A phenylalanine on one of the target's helices lies between a strand and a loop, where two loops of our nanobody meet it. The target is cyclic pyranopterin monophosphate synthase from Galdieria. Nothing here is measured in a laboratory: structures and outcomes alike are computed predictions.

Here is the target: MVDVSNKETTVRSATAEAKVFIGEEVYKKLLDSKHSDIIETAKGNLFAVAQIAGIQAAKRTSELIPLCHPLLLHHVDIQLSLDRGQHLIYIRSTVKTKAETGVEMEALTAVTASALTVYDMCKSWSKRICIQQIQLLRKSGGKSGLYEKDSFSASPPYKEDLS

And here is the starting nanobody: QVQLVESGGGLVQAGGSLRLSCAASRRSISFAQSAWFRQAPGKEREFVAKINEFIVRTTYGDSVKGRFTISRDKGKNTVYLQMDSLKPEDTAVYYCAASKWASLTDSEDGFDYWGQGTQVTVSS

The predicted pose of the binder on its target:
């Protein structure tokens, strides 16, 4: 546990991302209903439950990651996007606080819990679901300033159909 | 590249109804969520309604609940705002917004694509 007693209280932000392969079979099940725009599972609405799980996990990060300081979070946003071409779900968290330490672990914990929730809600349809990547994309605030992964973009990292 | 285009605005008497439409210039683009915002003169832009393309749920601002309904026609990639029981306080420029990300937030920051806006004026 890092001693932060002499550090300045500043506005701090972090963005993390998870990449979840669901495959064609799960993809078809998610969209194979009377209303193809409904993403429902036996456990409820996939996107809503995964978003709530990520928000809750961000708030509980110090309970899971033993050397993290408990932080009062001022904002937690969880975004999901479906890559229809590659059958992937992208999950992105943004966490903001005003504190003496950063929120990178809160952002990472958030997308991790969301990814596990996607896995859990879809697992009856496929054994091939895979959480392929969890990474920090961006952080700001504090003495170290801005970090941003070279490939960072506000858009999801997949191509749309261009015609 | 991708443009959102609003239509259906105009002048209406208090108690009347209007239906706004929003279409994307490319039918093949897929949004995860769409929303309506509005801005009255001298005020900040405020959230009106949101629809998630992947869930049934819709979300409404407190001032429009029970009077406004957001919906979409998935075949035409068009989003609608049905506005009933209109009040003079509903007078504003209405903006359509969309994002490839689905989120629980209702803030402007959650949307990457915006229309030019359509004027709605509700007279006493």
């Amino acid at each position: 546990m890092v001693d932060v007693s002499n550090k300045e209280t500043t506005v701090r932000s972090a963005t993390a991302e998870a990449k979840v392969f669901i495959g064609e079979e799960v993809y078809k099940k998610l969209l194979d209903s009377k209303h193809s725009d409904i993403i429902e599972t036996a456990k409820g609405n996939l996107f809503a439950v995964a978003q709530i799980a990520g928000i809750q996990a961000a708030k509980r990060t110090s309970e899971l990651i033993p050397l993290c300081h408990p932080l009062l979070l001022h904002h937690v946003d969880i975004q999901l996007s479906l890559d229809r071409g590659q059958h992937l779900i992208y999950i992105r968290s943004t966490v903001k606080t005003k504190a003496e330490t950063g929120v990178e672990m809160e952002a990472l914990t958030a997308v991790t819990a969301s990814a596990l929730t996607v896995y859990d809600m879809c697992k009856s349809w496929s054994k091939r679901i895979c959480i392929q990547q969890i990474q920090l994309l961006r952080k700001s605030g504090g003495k170290s300033g801005l970090y941003e992964k070279d490939s960072f973009s506000a858009s999801p990292p997949y191509k749309e159909d261009l015609s | 590249q991708v443009q959102l285009v609003e239509s259906g605005g105009g002048l209406v008497q208090a108690g009347g109804s209007l239906r706004l439409s929003c279409a994307a210039s490319r039918r093949s683009i897929s949004f995860a969520q769409s929303a309506w915002f509005r801005q009255a003169p001298g005020k900040e832009r405020e959230f009106v309604a949101k629809i998630n393309e992947f869930i049934v749920r819709t979300t409404y601002g407190d001032s429009v609940k029970g009077r406004f309904t957001i919906s979409r026609d998935k075949g035409k990639n068009t989003v609608y705002l049905q506005m009933d029981s209109l009040k003079p306080e509903d007078t504003a420029v209405y903006y359509c917004a969309a994002s490839k990300w689905a989120s629980l937030t209702d803030s402007e920051d959650g949307f990457d694509y915006w229309g030019q806006g359509t004027q709605v004026t509700v007279s006493s």

We number each chain sequentially, without an antibody scheme, which makes that phenylalanine target Phe47. The binder's CDR2 lies beside it, CDR3 runs along the target strand from Asp77 to Ser81, and CDR1 meets the target's C-terminal tail. Each trial builds on the best design so far, the current lead.

## Trial 1: position 101

We check proline in place of binder Trp101 in silico, and it looks like a large downgrade. This CDR3 tryptophan rests against target Gln79, Leu80, Ser81, Tyr90, Arg92, Ser155 and Pro156, and hydrogen-bonds to the backbone of Ala154. With proline, no reliable binding arrangement emerges, plausibly because the broad ring bridging the target's strands and tail is gone.

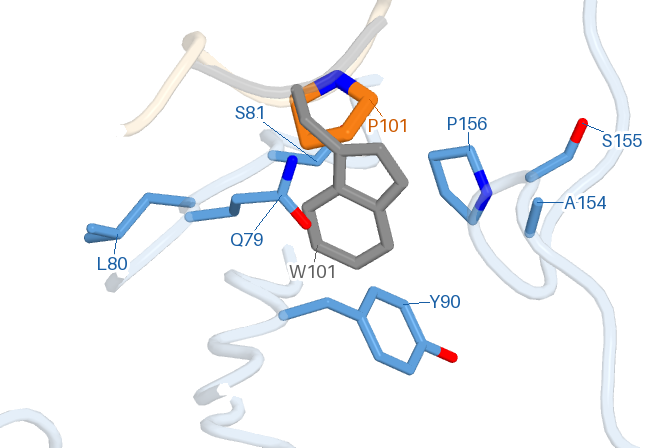
Proline (orange) in place of binder Trp101 (gray), overlaid on the earlier pose, with target residues including Gln79, Tyr90 and Pro156 in blue. Each close-up shows one of several predicted models, with close polar atoms joined by dashes; the text goes by what most predictions agree on, which may be fewer bonds.

## Trial 2: position 32

With isoleucine in place of binder Ala32, predicted engagement of the target persists about unchanged. The CDR1 alanine grazes target Leu80, while isoleucine reaches Ser81. The extra hydrocarbon meets a small polar residue and apparently earns little, so we keep alanine.

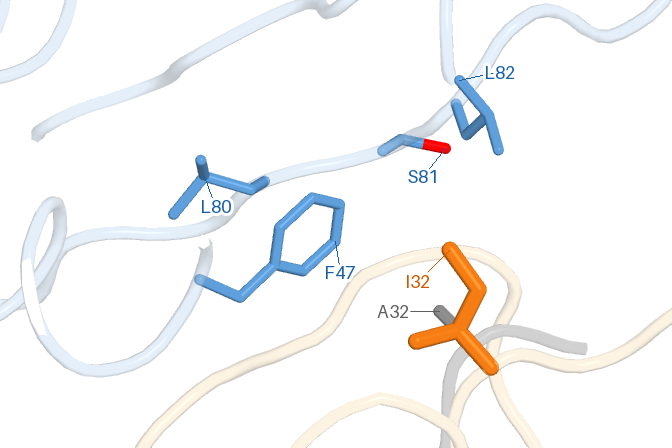
Isoleucine in place of binder Ala32, with target Phe47, Leu80 and Ser81.

## Trial 3: positions 100 and 105

With arginine in place of Lys100 and asparagine in place of Thr105, both in CDR3, the binder's predicted affinity increases. Arginine keeps lysine's contacts with target Ser81, Pro156 and Glu160, adding a salt bridge to Glu160 and a hydrogen bond to the Tyr158 backbone. Its broad, charged tip suits several partners at once. Binder Tyr113 also gains a hydrogen bond to target Glu160.

Asparagine, like threonine, only brushes target Asp77. Arginine is the likelier contributor, but we cannot separate the two, and both enter the current lead.

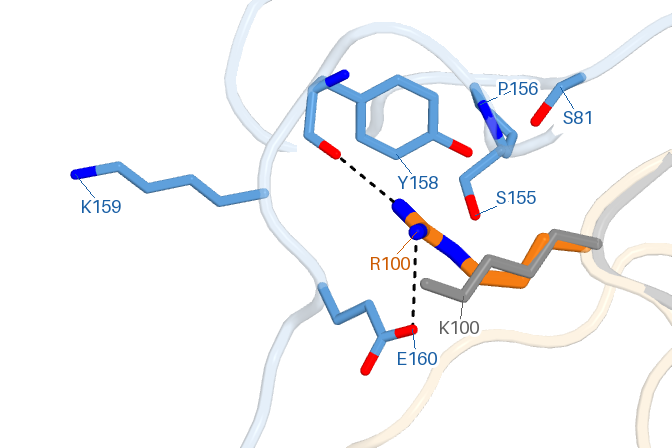
Arginine in place of binder Lys100, with target Ser81, Tyr158 and Glu160.

## Trial 4: position 100

Proline in place of binder Arg100, compared with the current lead, produces much looser predicted binding. The backbone hydrogen bond to target Ser81 and the contact with Pro156 survive, but the links to Tyr158 and Glu160 vanish. Holding the target's acidic tail seems to take a long, positive side chain, and arginine stays.

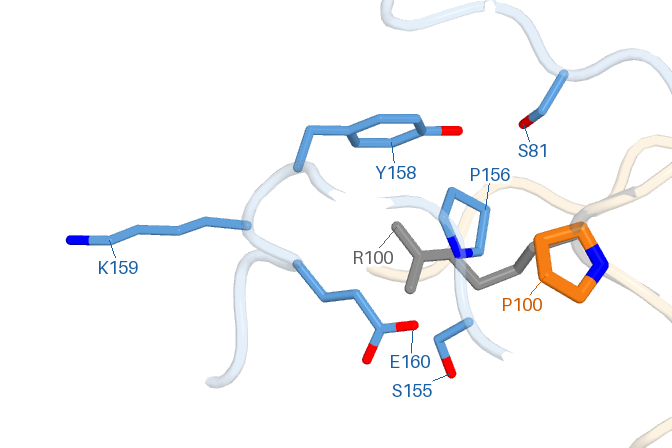
Proline in place of binder Arg100, with target Ser81, Pro156 and Glu160.

## Trial 5: positions 56 and 103

The binder now takes methionine in place of Val56 and tyrosine in place of Ser103, and the modelled outcome is a strongly destabilized complex. In CDR2, methionine loses valine's contacts with target Ser36 and Ile38. In CDR3, tyrosine trades serine's hydrogen bond to target Asp77 for packing and a hydrogen bond at Gln79. Either could be responsible, and neither is kept.

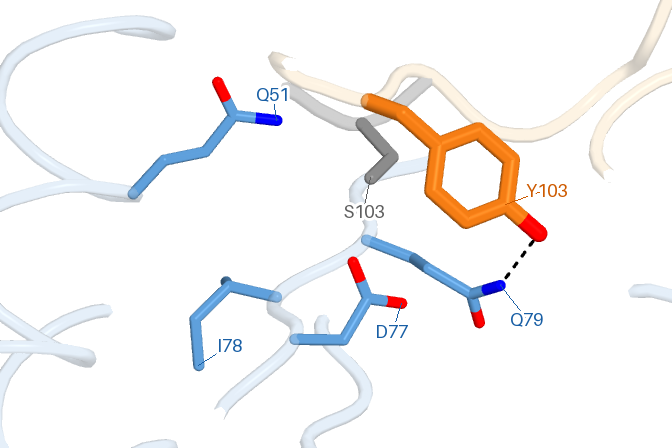
Tyrosine in place of binder Ser103, with target Asp77 and Gln79.

## Trial 6: position 56

Checked computationally, isoleucine in place of binder Val56 looks like a wash. It too loses steady contact with target Ser36 and Ile38, so those contacts seem dispensable. That shifts suspicion in the previous trial toward the tyrosine, without clearing methionine. Valine stays.

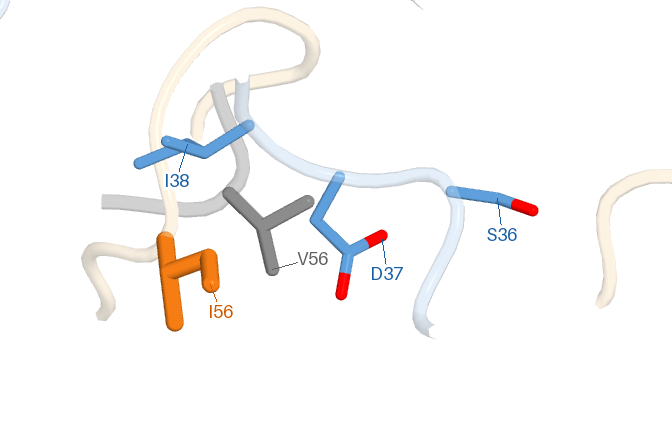
Isoleucine in place of binder Val56, with target Ser36, Asp37 and Ile38.

## Trial 7: positions 100 and 103

With lysine in place of Arg100 and alanine in place of Ser103, the binder's predicted engagement wanes sharply. There is no trustworthy structure to inspect, but we have removed the arginine that pairs with target Glu160 and the hydroxyl that bonds to target Asp77. Lysine is tolerated in the starting design, which points toward the alanine or the combination. We keep neither.

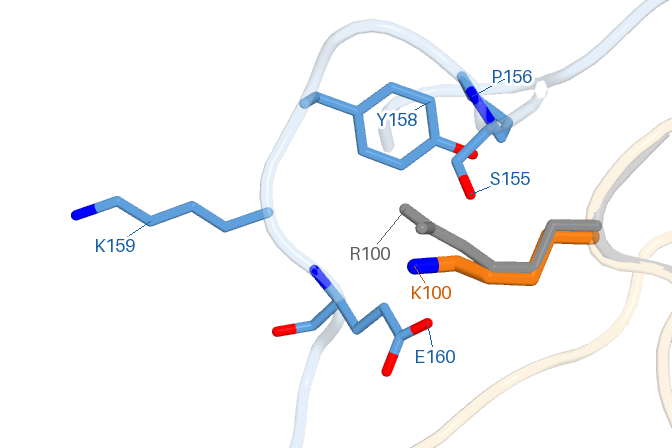
Lysine in place of binder Arg100, overlaid on the earlier pose, with target Tyr158 and Glu160.

## Trial 8: position 101

Glycine in place of binder Trp101 gives far looser modelled binding than the current lead. Lacking a side chain, it only skims target Gln79, Leu80 and Ser81, and the nanobody shifts. A new salt bridge from binder Lys74 to target Asp37 evidently cannot make up for the ring. Tryptophan stays.

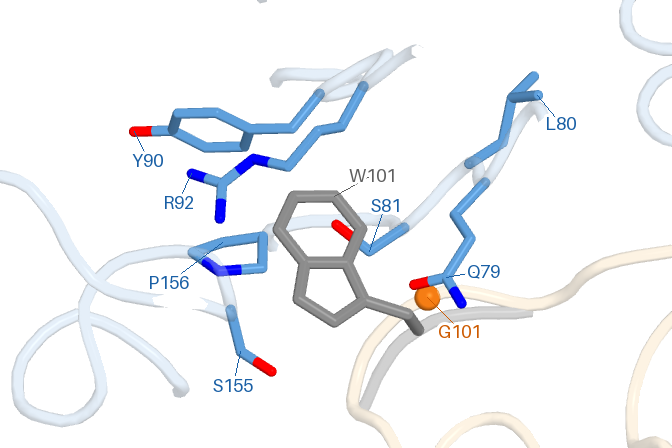
Glycine in place of binder Trp101, with target Gln79, Tyr90 and Arg92.

## Trial 9: position 102

Serine in place of binder Ala102 is predicted to stabilize the complex. Both residues sit against target Phe47 and use their backbone to hydrogen-bond with Gln51 and the Leu80 backbone, so the local contacts do not explain the gain. Elsewhere, binder Ile55 reaches target Ala48 and binder Asp112 bonds to target Ser155, while binder Tyr113 loses its bond to target Glu160. Serine joins the current lead.

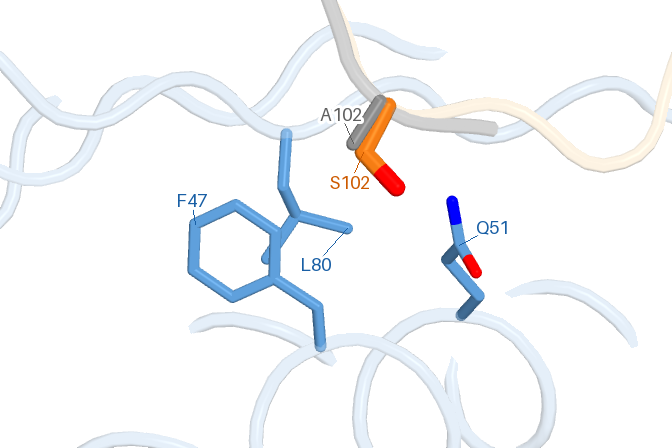
Serine in place of binder Ala102, with target Phe47, Gln51 and Leu80.

## Trial 10: positions 104 and 112

We check phenylalanine in place of Leu104 and glutamate in place of Asp112 in silico, and this CDR3 pair looks like a binder upgrade. Leucine hardly reaches the target, whereas phenylalanine settles against its helix at Gln51 and Ile52. Glutamate gives up aspartate's hydrogen bond to target Ser155, and binder Ser102 now bonds to target Gln51 through its side chain instead of its backbone.

A larger, flat ring covering the helix is a plausible explanation, though it is never tested alone. Both substitutions go forward.

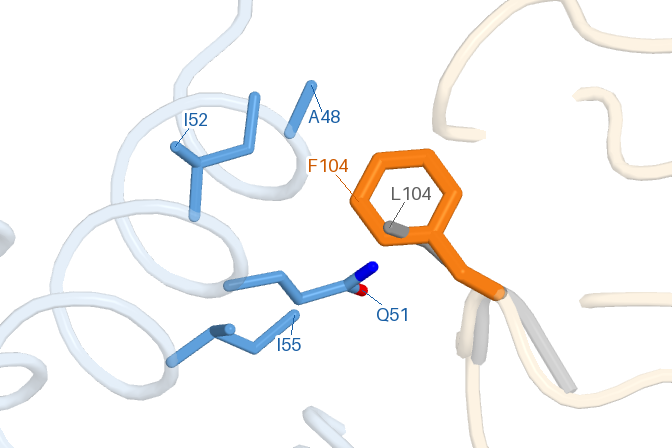
Phenylalanine in place of binder Leu104, with target Gln51, Ile52 and Ile55.

## Trial 11: positions 103 and 110

With phenylalanine in place of Ser103 and aspartate in place of Gly110, the binder's computed engagement falls steeply. The serine rests on target Gln79, which the glycine just grazes, and the variant finds no dependable placement. The ring may crowd the strand, or CDR3 may need glycine's flexibility. Both substitutions are dropped.

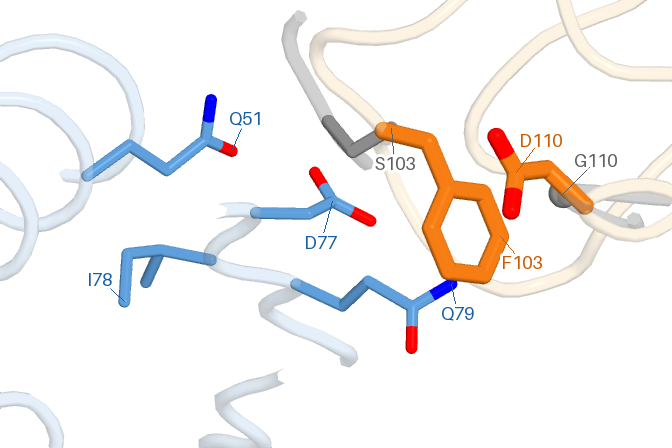
Phenylalanine in place of binder Ser103 and aspartate in place of Gly110, overlaid on the earlier pose, with target Asp77 and Gln79.

## Trial 12: positions 26 and 102

With lysine in place of Arg26 and tyrosine in place of Ser102, the binder's expected affinity decreases greatly. In CDR1, lysine loses arginine's salt bridge to target Asp161. Tyrosine still contacts target Phe47, Gln51 and Leu80, but binder Phe104 comes off target Ile52, hinting at crowding beside the helix. We cannot divide the blame, and keep neither.

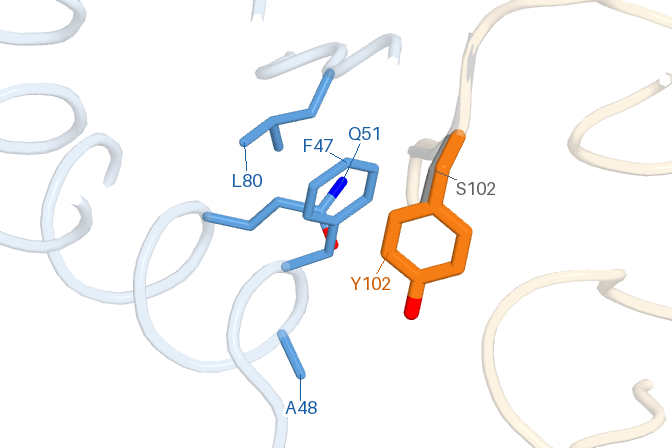
Tyrosine in place of binder Ser102, with target Phe47, Gln51 and Leu80.

## Trial 13: positions 28 and 55

Threonine in place of binder Ser28 and leucine in place of binder Ile55 produce predicted binding roughly equivalent to the current lead's. Threonine makes fuller contact with target Ser163 at the tail's tip. Leucine keeps target Phe47 and Ala48 but loses Asn45. Either hydrophobic isomer seems to suit this patch, and the current lead stands.

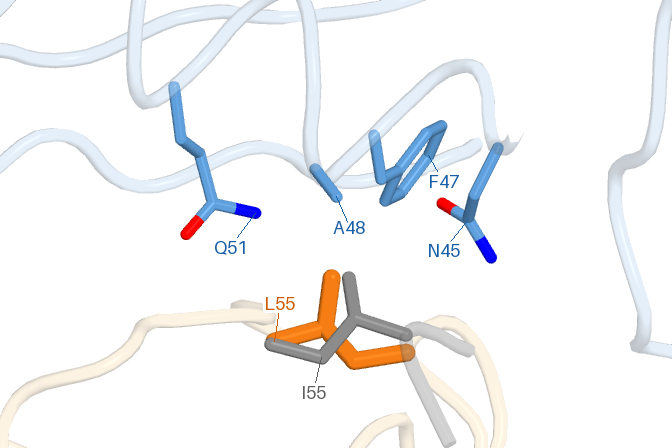
Leucine in place of binder Ile55, with target Asn45, Phe47 and Ala48.

## Trial 14: position 30

Asparagine in place of binder Ser30 leaves the complex's modelled stability about unchanged. The CDR1 serine hydrogen-bonds to target Arg84, while asparagine only brushes Arg84 and Asp161. That bond may be worth little because water can replace it. We retain serine.

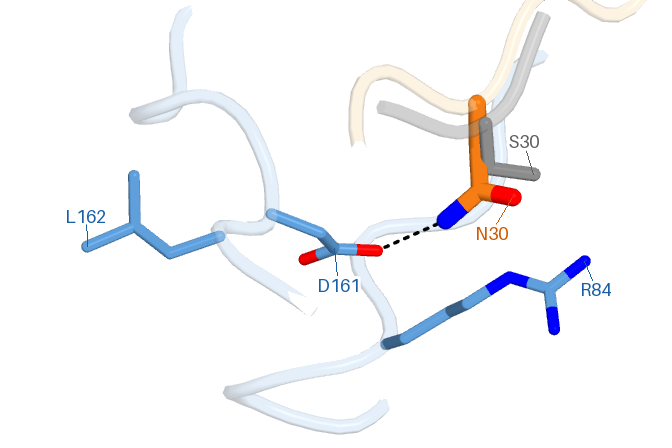
Asparagine in place of binder Ser30, with target Arg84 and Asp161.

## Trial 15: positions 103 and 105

Checked in silico, tryptophan in place of Ser103 with histidine in place of Asn105 looks like a severe binder downgrade. The original residues lie against target Gln79 and Asp77 respectively, and the variant cannot be placed with confidence. Two rings may be too bulky along this strand, and neither is carried forward.

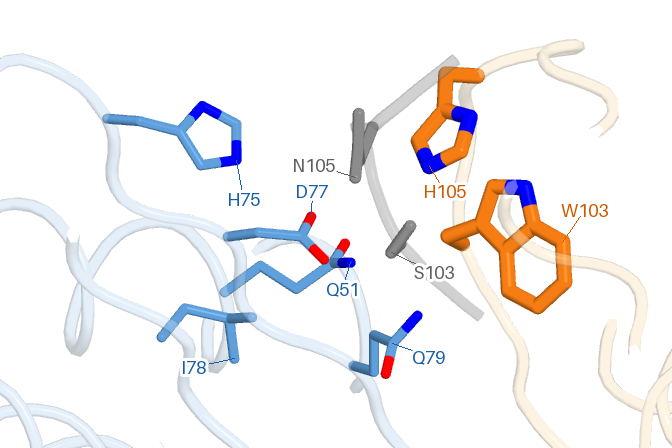
Tryptophan in place of binder Ser103 and histidine in place of Asn105, overlaid on the earlier pose, with target His75, Asp77 and Gln79.

## Trial 16: position 102

With isoleucine in place of binder Ser102, predicted engagement wanes. Contact with target Phe47 and backbone pairing with Leu80 remain, but the hydrogen bond to Gln51 goes, as does the salt bridge from binder Arg72 to target Asp37. Since serine also outperforms alanine, small and polar seems the best fit here, and serine stays.

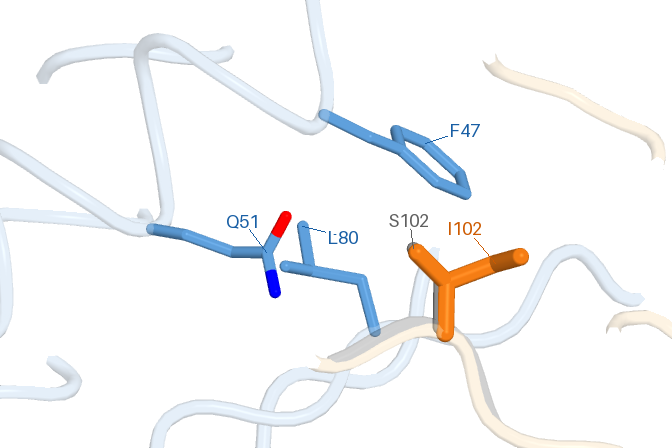
Isoleucine in place of binder Ser102, with target Phe47, Gln51 and Leu80.

## Trial 17: position 101

With phenylalanine in place of binder Trp101, predicted affinity decreases sharply. The smaller ring retains target Gln79, Leu80, Ser81, Arg92 and Pro156, but loses Tyr90, Ser155, Pro157 and the hydrogen bond to Ala154. Next door, binder Arg100 loses its bonds to target Ser81 and Tyr158. Being aromatic is apparently insufficient: the indole's size and its hydrogen-bond donor may both matter. We keep tryptophan.

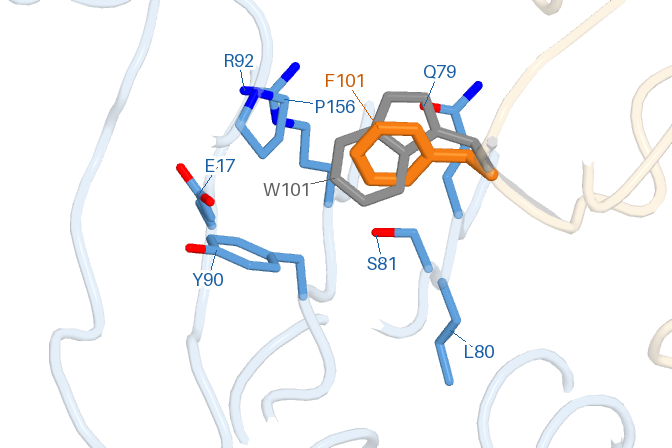
Phenylalanine in place of binder Trp101, with target Gln79, Tyr90, Arg92 and Pro156.

## Trial 18: positions 101 and 103

Tyrosine in place of binder Trp101 and glutamine in place of binder Ser103 produce far looser computed binding than the current lead. No credible arrangement emerges to replace tryptophan's reach across the target's strands and tail, or serine's contact with target Gln79. Losing tryptophan could be enough, so glutamine's share is unknown. Neither is kept.

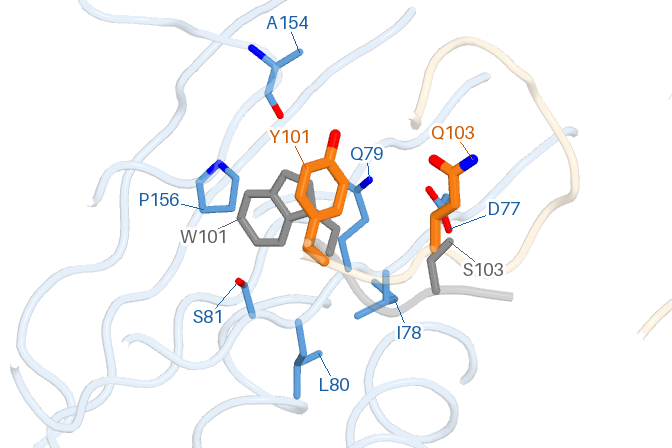
Tyrosine in place of binder Trp101 and glutamine in place of Ser103, overlaid on the earlier pose, with target Gln79, Ala154 and Pro156.

## What the target asks for

The best design overall comes from trial 10 and is predicted to bind far better than the start. It carries Arg100, Ser102, Phe104, Asn105 and Glu112, all in CDR3, and its interface is modelled with confidence.

Here is its sequence: QVQLVESGGGLVQAGGSLRLSCAASRRSISFAQSAWFRQAPGKEREFVAKINEFIVRTTYGDSVKGRFTISRDKGKNTVYLQMDSLKPEDTAVYYCAASRWSSFNDSEDGFEYWGQGTQVTVSS

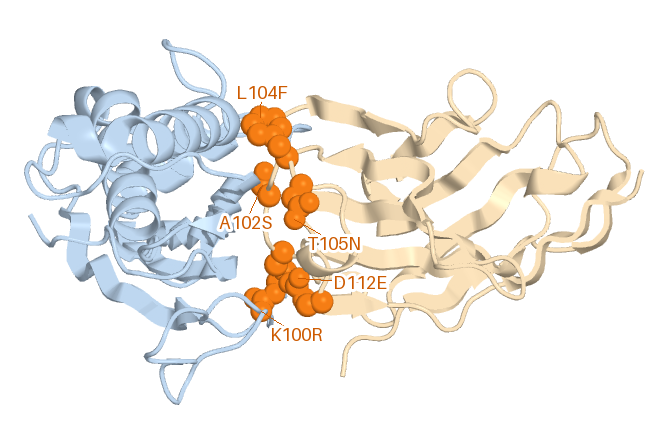
The whole final complex, with the target pale blue, the binder pale orange and the side chains that differ from the start as orange spheres.

So the predictions favor an interface carried by binder positions 100 to 104. They want tryptophan at 101, spanning the target's strands and tail, and a small polar residue at 102, beside target Phe47 and Gln51 with its backbone paired to Leu80. They favor arginine at 100, facing target Glu160. On the evidence of paired substitutions only, they also favor serine at 103 and phenylalanine at 104, the latter against the target's helix.

Binder positions 28, 30, 32, 55 and 56 accept modest changes without predicted gain. What the predictions tell us to avoid is proline at 100, bulk at 102, probably any departure from serine at 103, and replacing Trp101, even with another aromatic ring.